# Reading an antibody interface with a DUF2470 domain, swap by swap

The starting design was an antibody Fv modeled against a DUF2470 domain-containing protein from Gammaproteobacteria, and it sat on a largely helical face of that target. All structures here were computed, so every effect on binding is a prediction and none is a measurement.

Target: MAISQEHLAGIISHMNDDHEDALVLYAHAFVDRKDVTSAKLVDLDRDTITLELADGERLIVPVTAPIETAGDAHKVLVAMVKQGREKLAS

Starting design: VH: QVQLQQSGAELARPGASVKLSCKATGYDFSGYILQWVKQRPGQGMEWIGAIDAGFETIRYTQKFKGKATLTADKSSSTAFMQLRSLASEDSAVYYCARLDYIGGESLLDYWGQGTTLTVSS VL: QAVVTQESALTTSPGETVTLTCRSSTGAVTEEQKANWVQEKPDHLFTGLIGGTSFRIPGVPARFSGSLIGDKAALTITGAQTEDEAIYFCALRFGSHLVFGGGTKLTVL

Folding the sequences together gives this model.
């Protein structure tokens, strides 16, 4: 639950630098916002991530397992890629 | 302990293809990015690209698009690089290296031992 | 594409402090480039030393430190030892891409 601000900043930077396509996928799969074409990660906590869309809208996306540590954040976000692809394929 | 074990030396003819491997042990393969690097004798290092087996993303330096193909097999925790249309300038030592980004740092912490590729006429 | 430049060679003596630098053609090196320093010893033995500009990778001797000095990333060896004779590469990150410098050959006489 209490991820340090330094770890949070590192996770956010990494996702935005390397995994924008995953962020878009999460918007499509978990909150049914298939209109989203670009997103940045701006925050996360135990139960949600917060995306900022190109127009400045903030979108709250539930995570599929609790995020308690920085290591959990990576594992959950990776798992959500597979889960999101499966959800969109059904 | 973390280890990156690369496949053995390769000897190839011009025009052929080769597939190099990098087997990861001692950590969660899907949790890290693997980098591929080329080094020719007496020269600096060139970044070829990277593969993230977890997020299933691949990046290449422009020079290596069309030359290199990166893949990964999660079940064997092994990354692969295929080099096609081999020429003499492809003779080099090729490394895989792990990028650790989970702790909020960007660390090239573990390196494979290298695979020597010799392209001979 | 960015060009990353290092001194081609430096000479030092045991016990001296030596600083290697790493410059980017795109401008000042900041924390955003997450500079890494990697040591190459004979028979292609590569060891990560520093990442994220200044974070010493566990197991690396304390005499190695990373910093930003002016517009460059820097690796400082405080009290150089003969076993520090090696080639040192820096790598700078530009978004999802990584660019290596040409390497600095450090001689310890």
């Amino acid at each position: 639950m209490a991820i340090s601000q330094e770890h949070l900043a590192g996770i956010i930077s990494h996702m935005n630098d390397d995994h924008e396509d995953a962020l878009v996928l999460y918007a499509h799969a978990f909150v049914d916002r298939k209109d989203v074409t670009s997103a940045k990660l701006v925050d996360l906590d135990r139960d949600t991530i917060t995306l900022e869309l190109a127009d400045g809208e903030r979108l709250i996306v539930p995570v599929t397992a609790p995020i308690e540590t920085a290591g959990d954040a990576h594992k959950v976000l990776v798992a959500m890629v597979k889960q999101g692809r499966e959800k969109l394929a059904s | 302990q973390v280890q990156l074990q690369q496949s053995g030396a390769e000897l190839a003819r011009p025009g052929a293809s080769v597939k190099l491997s990098c087997k990861a042990t001692g950590y969660d393969f899907s949790g890290y990015i693997l980098q591929w690097v080329k080094q020719r004798p007496g020269q600096g290092m060139e970044w070829i690209g990277a593969i993230d087996a977890g997020f299933e993303t691949i990046r290449y330096t422009q020079k290596f698009k069309g030359k290199a193909t990166l893949t990964a097999d999660k079940s064997s925790s092994t990354a692969f690089m295929q080099l096609r249309s081999l020429a003499s300038e492809d003779s080099a030592v090729y490394y895989c290296a792990r990028l650790d980004y989970i702790g909020g740092e960007s660390l090239l912490d573990y390196w494979g031992q290298g695979t020597t590729l010799t392209v001979s006429s | 594409q960015a060009v990353v430049t290092q001194e081609s060679a430096l000479t030092t003596s045991p016990g001296e402090t030596v600083t290697l630098t790493c410059r980017s053609s795109t401008g000042a090196v900041t924390e955003e480039q997450k500079a890494n320093w990697v040591q190459e010893k004979p028979d292609h033995l590569f060891t990560g030393l520093i990442g994220g500009t200044s974070f010493r990778i566990p197991g690396v001797p304390a005499r190695f430190s990373g910093s930003l000095i002016g517009d460059k990333a820097a690796l400082t060896i405080t009290g150089a030892q003969t076993e520090d004779e090696a080639i040192y590469f820096c790598a700078l990150r530009f978004g999802s891409h990584l660019v290596f410098g040409g390497g600095t050959k450090l001689t310890v006489l």

HC and LC mark the antibody's heavy and light chains, each numbered sequentially, and residues without either label belong to the target.

In CDR-H2, HC F55 rested against M15, H19, L77, V78 and V81. HC D52 hydrogen-bonded to the loop residue H19, HC R59 hydrogen-bonded to the D18 backbone, and HC E56 formed a salt bridge with R85. From CDR-H3, HC Y101 hydrogen-bonded to H14 and H74, while HC I102 leaned on H74. LC R93 paired its charge with D18.

Each variant was built on the best design so far, called the template, and compared with it.

## 1. HC T57R

HC T57, in CDR-H2, only grazed H19. With arginine there, the variant ranked worse and was set aside. The complex could no longer be modeled reliably, so new contacts could not be read. A long, charged side chain may be a poor substitute for compact threonine in this loop.

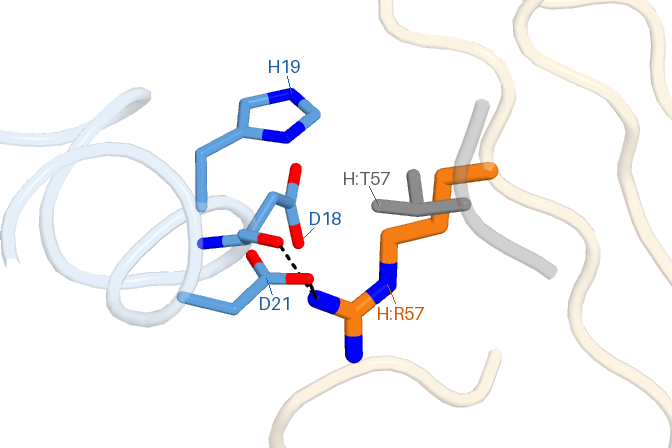
HC T57R near target D18, H19 and D21, with the old side chain gray, the new one orange and target residues blue. Each close-up shows one of several predicted models, with close polar atoms joined by dashes; some don't hold up in repeat predictions, and the text doesn't count them.

## 2. LC S96P

LC S96, in CDR-L3, lay at the fringe of D17 and D18. The predicted effect of proline was neutral, and the template stayed. Proline brushed the same aspartates, suggesting that the serine hydroxyl had contributed little.

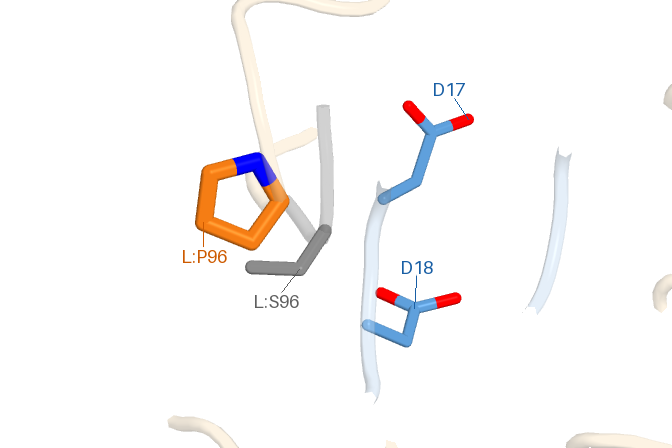
LC S96P beside target D17 and D18.

## 3. HC G31R and LC S96P

HC G31, in CDR-H1, had only a glancing contact with H74, as LC S96 did with D17 and D18. Together, the swaps gave a large predicted gain, and this variant became the template.

HC R31 now lay against H74, while LC P96 made no lasting target contact. Because the proline alone had been neutral, the arginine probably supplied the gain, although the two may have cooperated. Its long side chain can cover a histidine ring in a way that glycine cannot.

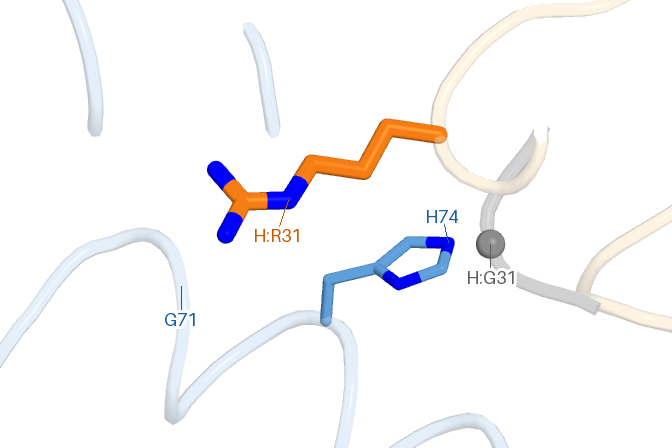
HC G31R with target G71 and H74.

## 4. HC L107V

HC L107, in CDR-H3, had no persistent contact with the target. Valine was predicted to improve binding and joined HC R31 and LC P96 in the template.

Valine also stayed clear of the target, but contacts shifted elsewhere. HC I33 settled against H14, and HC Y101 gained a hydrogen bond to D17 and packing against D18, while HC D52 lost a hydrogen bond to H14. The smaller, β-branched residue may have acted indirectly, by adjusting how CDR-H3 sat.

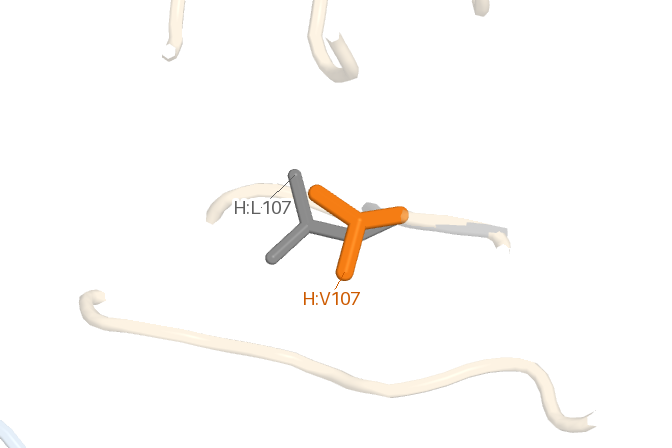
HC L107V, with no target residue close enough to draw.

## 5. HC D52N

HC D52, in CDR-H2, lay against H19 and hydrogen-bonded to it. The asparagine variant ranked far worse, and aspartate was kept. No dependable binding geometry emerged. Asparagine has nearly the same shape but no charge, so the carboxylate itself probably mattered, perhaps as a strong hydrogen-bond acceptor for the histidine.

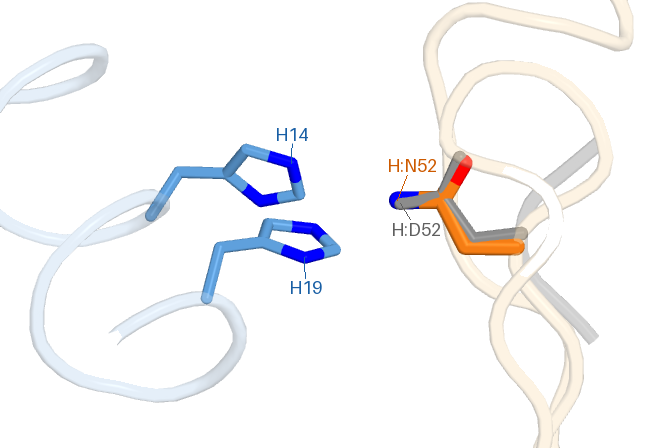
HC D52N near target H14 and H19.

## 6. HC D52P

Proline replaced the same aspartate, the hydrogen-bond partner of H19. The predicted effect was strongly negative, leaving the template unchanged. The antibody adopted a different placement, in which HC P52 had no stable target contact. Proline lacks the carboxylate and also restricts the backbone, and either could have unsettled CDR-H2.

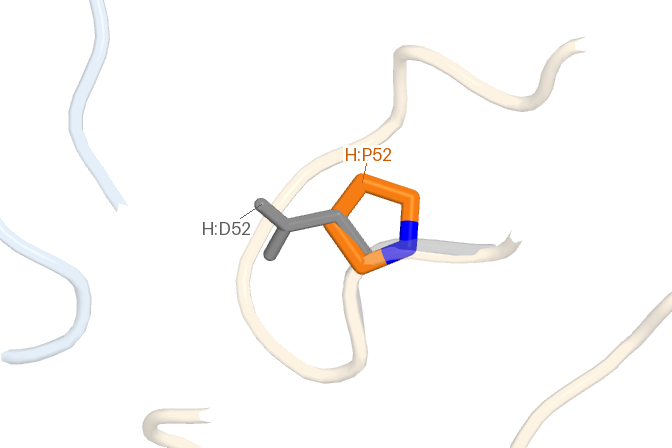
HC D52P, with no target residue within drawing range.

## 7. HC Y101D

In the template, HC Y101 of CDR-H3 stretched across G10, S13, H14, D17 and D18, hydrogen-bonding to both aspartates. Aspartate here brought a large predicted loss and was discarded. The model could not place this variant with confidence. The swap removed a broad aromatic surface and, plausibly, added repulsion from the acidic pair.

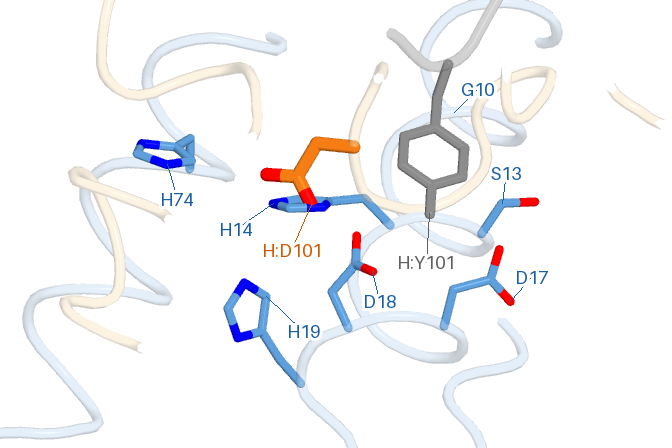
HC Y101D with target G10, S13, H14, D17, D18, H19 and H74.

## 8. HC D52L and HC R59P

Both swaps fell in CDR-H2, where HC D52 held H19 and HC R59 hydrogen-bonded to the D18 backbone. The pair was predicted to impair binding severely, so neither was retained. The docking was uncertain, but neither new side chain can form hydrogen bonds. Since replacing HC D52 alone had already been costly, this variant says little about HC R59.

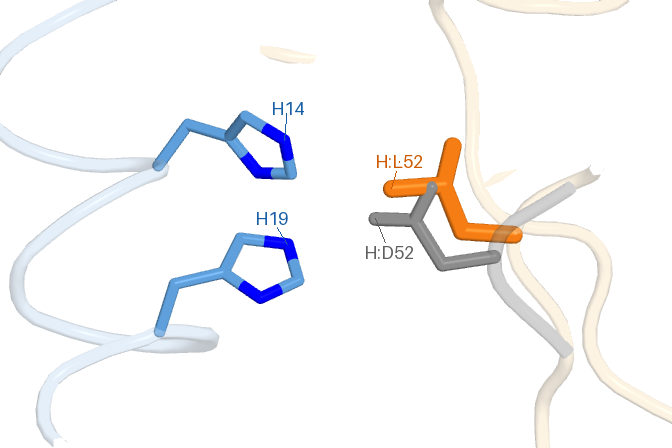
HC D52L near target H14 and H19.

## 9. HC F55T

HC F55, in CDR-H2, nestled against H19 and the nonpolar side chains of M15, L77, V78 and V81. With threonine, the design ranked far worse, and phenylalanine stayed. No trustworthy complex was obtained. Threonine is probably too small and too polar to cover this hydrophobic patch.

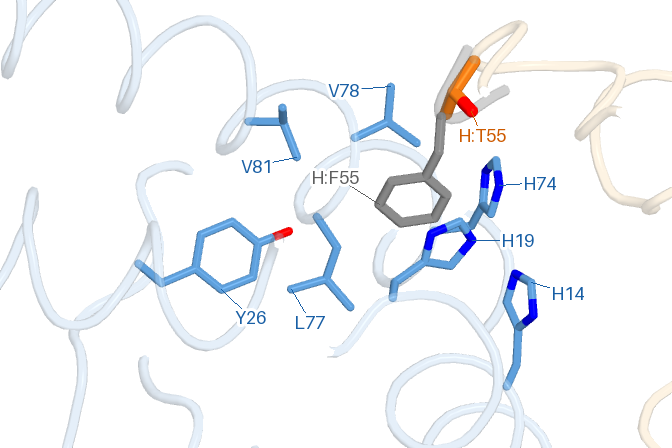
HC F55T with target H14, H19, Y26, H74, L77, V78 and V81.

## 10. HC F55Q

Glutamine took the place of the same ring on the patch around L77, V78 and V81. A large predicted loss followed, and the template stood. Again the placement was unresolved. Glutamine reaches farther than threonine but ends in a polar amide, so the site appears to need nonpolar bulk as well as reach.

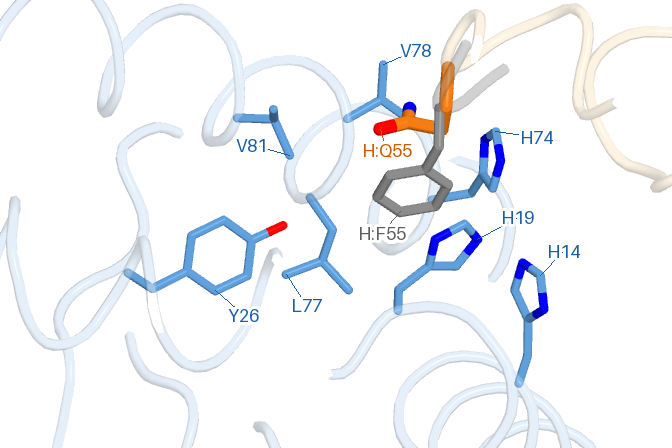
HC F55Q with target H14, H19, Y26, H74, L77, V78 and V81.

## 11. HC Y101N

Asparagine replaced the tyrosine that spanned the helix from G10 to D18 and hydrogen-bonded to D17 and D18. It was predicted to impair binding greatly and was not kept.

HC N101 preserved the bonds to both aspartates but packed only against H14. Nearby, LC K34 gained a hydrogen bond to S13 and lost its packing against D17, and the HC G104 backbone lost its bond to S13. Hydrogen bonds alone thus seemed insufficient, and the ring's broad coverage was probably much of tyrosine's value.

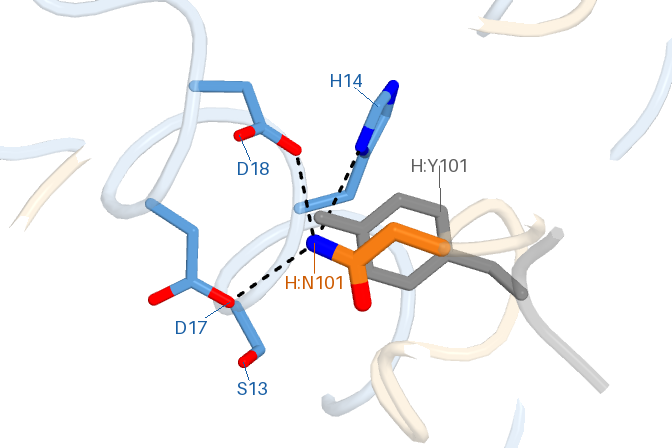
HC Y101N with target S13, H14, D17 and D18.

## 12. HC G54K

HC G54, in CDR-H2, skimmed H74 and V78. The lysine variant ranked far worse, so glycine remained. Its position on the target could not be established. Lysine may have crowded the helix or approached K75 unfavorably, or the loop may need glycine's backbone freedom to present the neighboring HC F55.

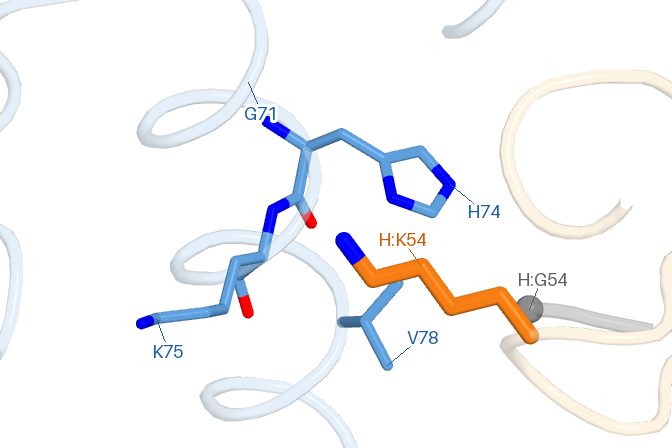
HC G54K near target G71, H74, K75 and V78.

## 13. HC T57S

This swap removed a methyl group from HC T57, which lay at the edge of H19. The predicted effect was negative, and threonine was retained. Serine made the same faint contact, so the contacts do not explain the loss. Since arginine had also ranked worse, threonine's β-branch may help to shape CDR-H2.

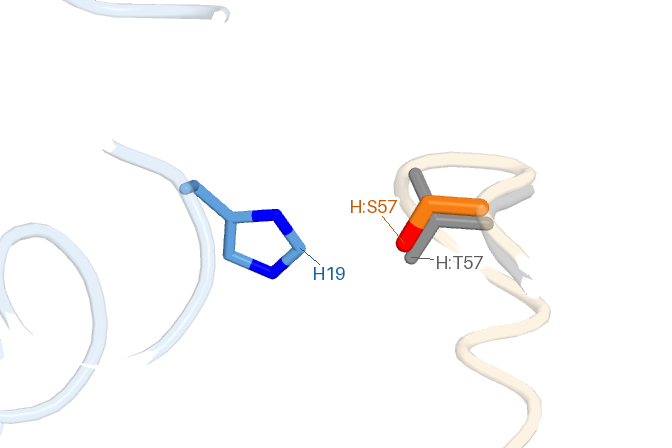
HC T57S beside target H19.

## 14. HC D52Y and HC Y101R

This variant changed both HC D52, the partner of H19, and HC Y101, which covered the helix from G10 to D18. The result was a large predicted loss, and both swaps were dropped. No reliable arrangement was found. Arginine might seem suited to D17 and D18, but the carboxylate and the ring were lost together, so their effects cannot be separated.

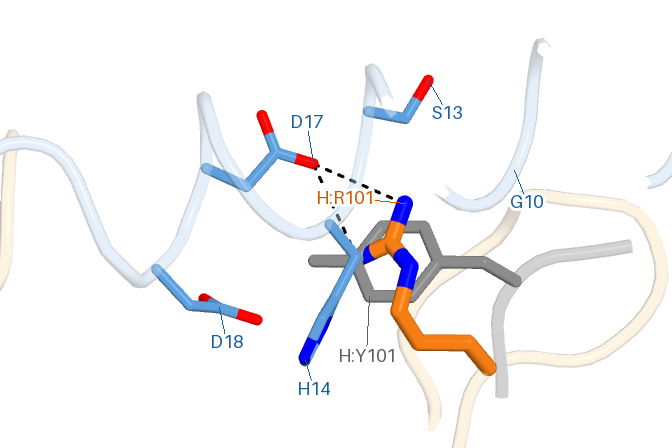
HC Y101R with target G10, S13, H14, D17 and D18.

## 15. HC F29L

HC F29, in CDR-H1, made no sustained contact with the target. Leucine ranked about the same, and the template was left as it was. It too stayed off the interface, where one hydrophobic residue could apparently stand in for another.

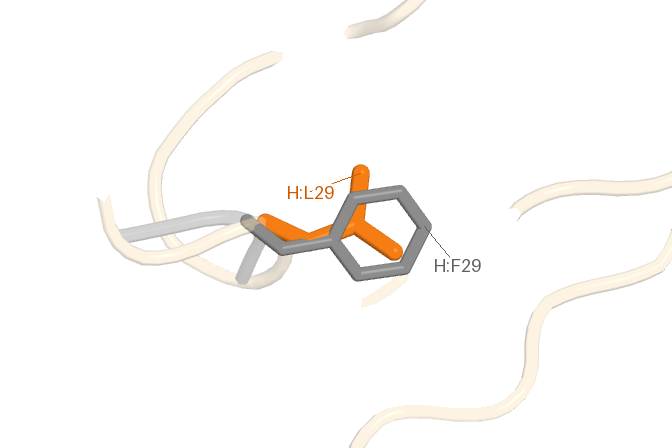
HC F29L, with no target residue near enough to show.

## The final design and what the target wants

Variant 4 was the best overall, carrying HC G31R, HC L107V and LC S96P. It ranked far better than the start, and its interface was modeled with confidence.

Final design: VH: QVQLQQSGAELARPGASVKLSCKATGYDFSRYILQWVKQRPGQGMEWIGAIDAGFETIRYTQKFKGKATLTADKSSSTAFMQLRSLASEDSAVYYCARLDYIGGESVLDYWGQGTTLTVSS VL: QAVVTQESALTTSPGETVTLTCRSSTGAVTEEQKANWVQEKPDHLFTGLIGGTSFRIPGVPARFSGSLIGDKAALTITGAQTEDEAIYFCALRFGPHLVFGGGTKLTVL

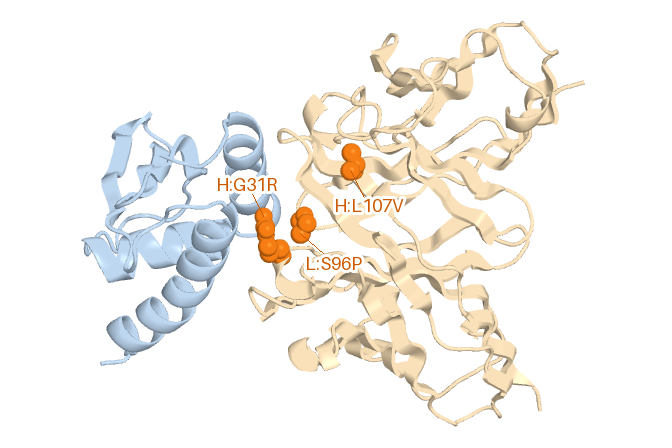
The final complex, with the target pale blue, the binder pale orange and side chains that differ from the start as orange spheres.

The predictions favored a large nonpolar ring at HC 55 for the patch of M15, L77, V78 and V81, and aspartate at HC 52 for H19. At HC 101 they favored tyrosine, which both covered the helix around H14 and hydrogen-bonded to D17 and D18. Arginine at HC 31 appeared to suit H74.

Basic residues surrounded the acidic pair: LC K34 formed a salt bridge with D17, LC R93 formed one with D18, and HC R59 bonded to the D18 backbone. None of these was tested alone.

Away from the main contacts, the predictions favored glycine at HC 54, threonine at HC 57 and valine at HC 107, while HC 29 and LC 96 tolerated the swaps tried. They argued against removing the HC 52 carboxylate, trading either ring for a smaller polar side chain, or putting long basic residues at HC 54 or HC 57.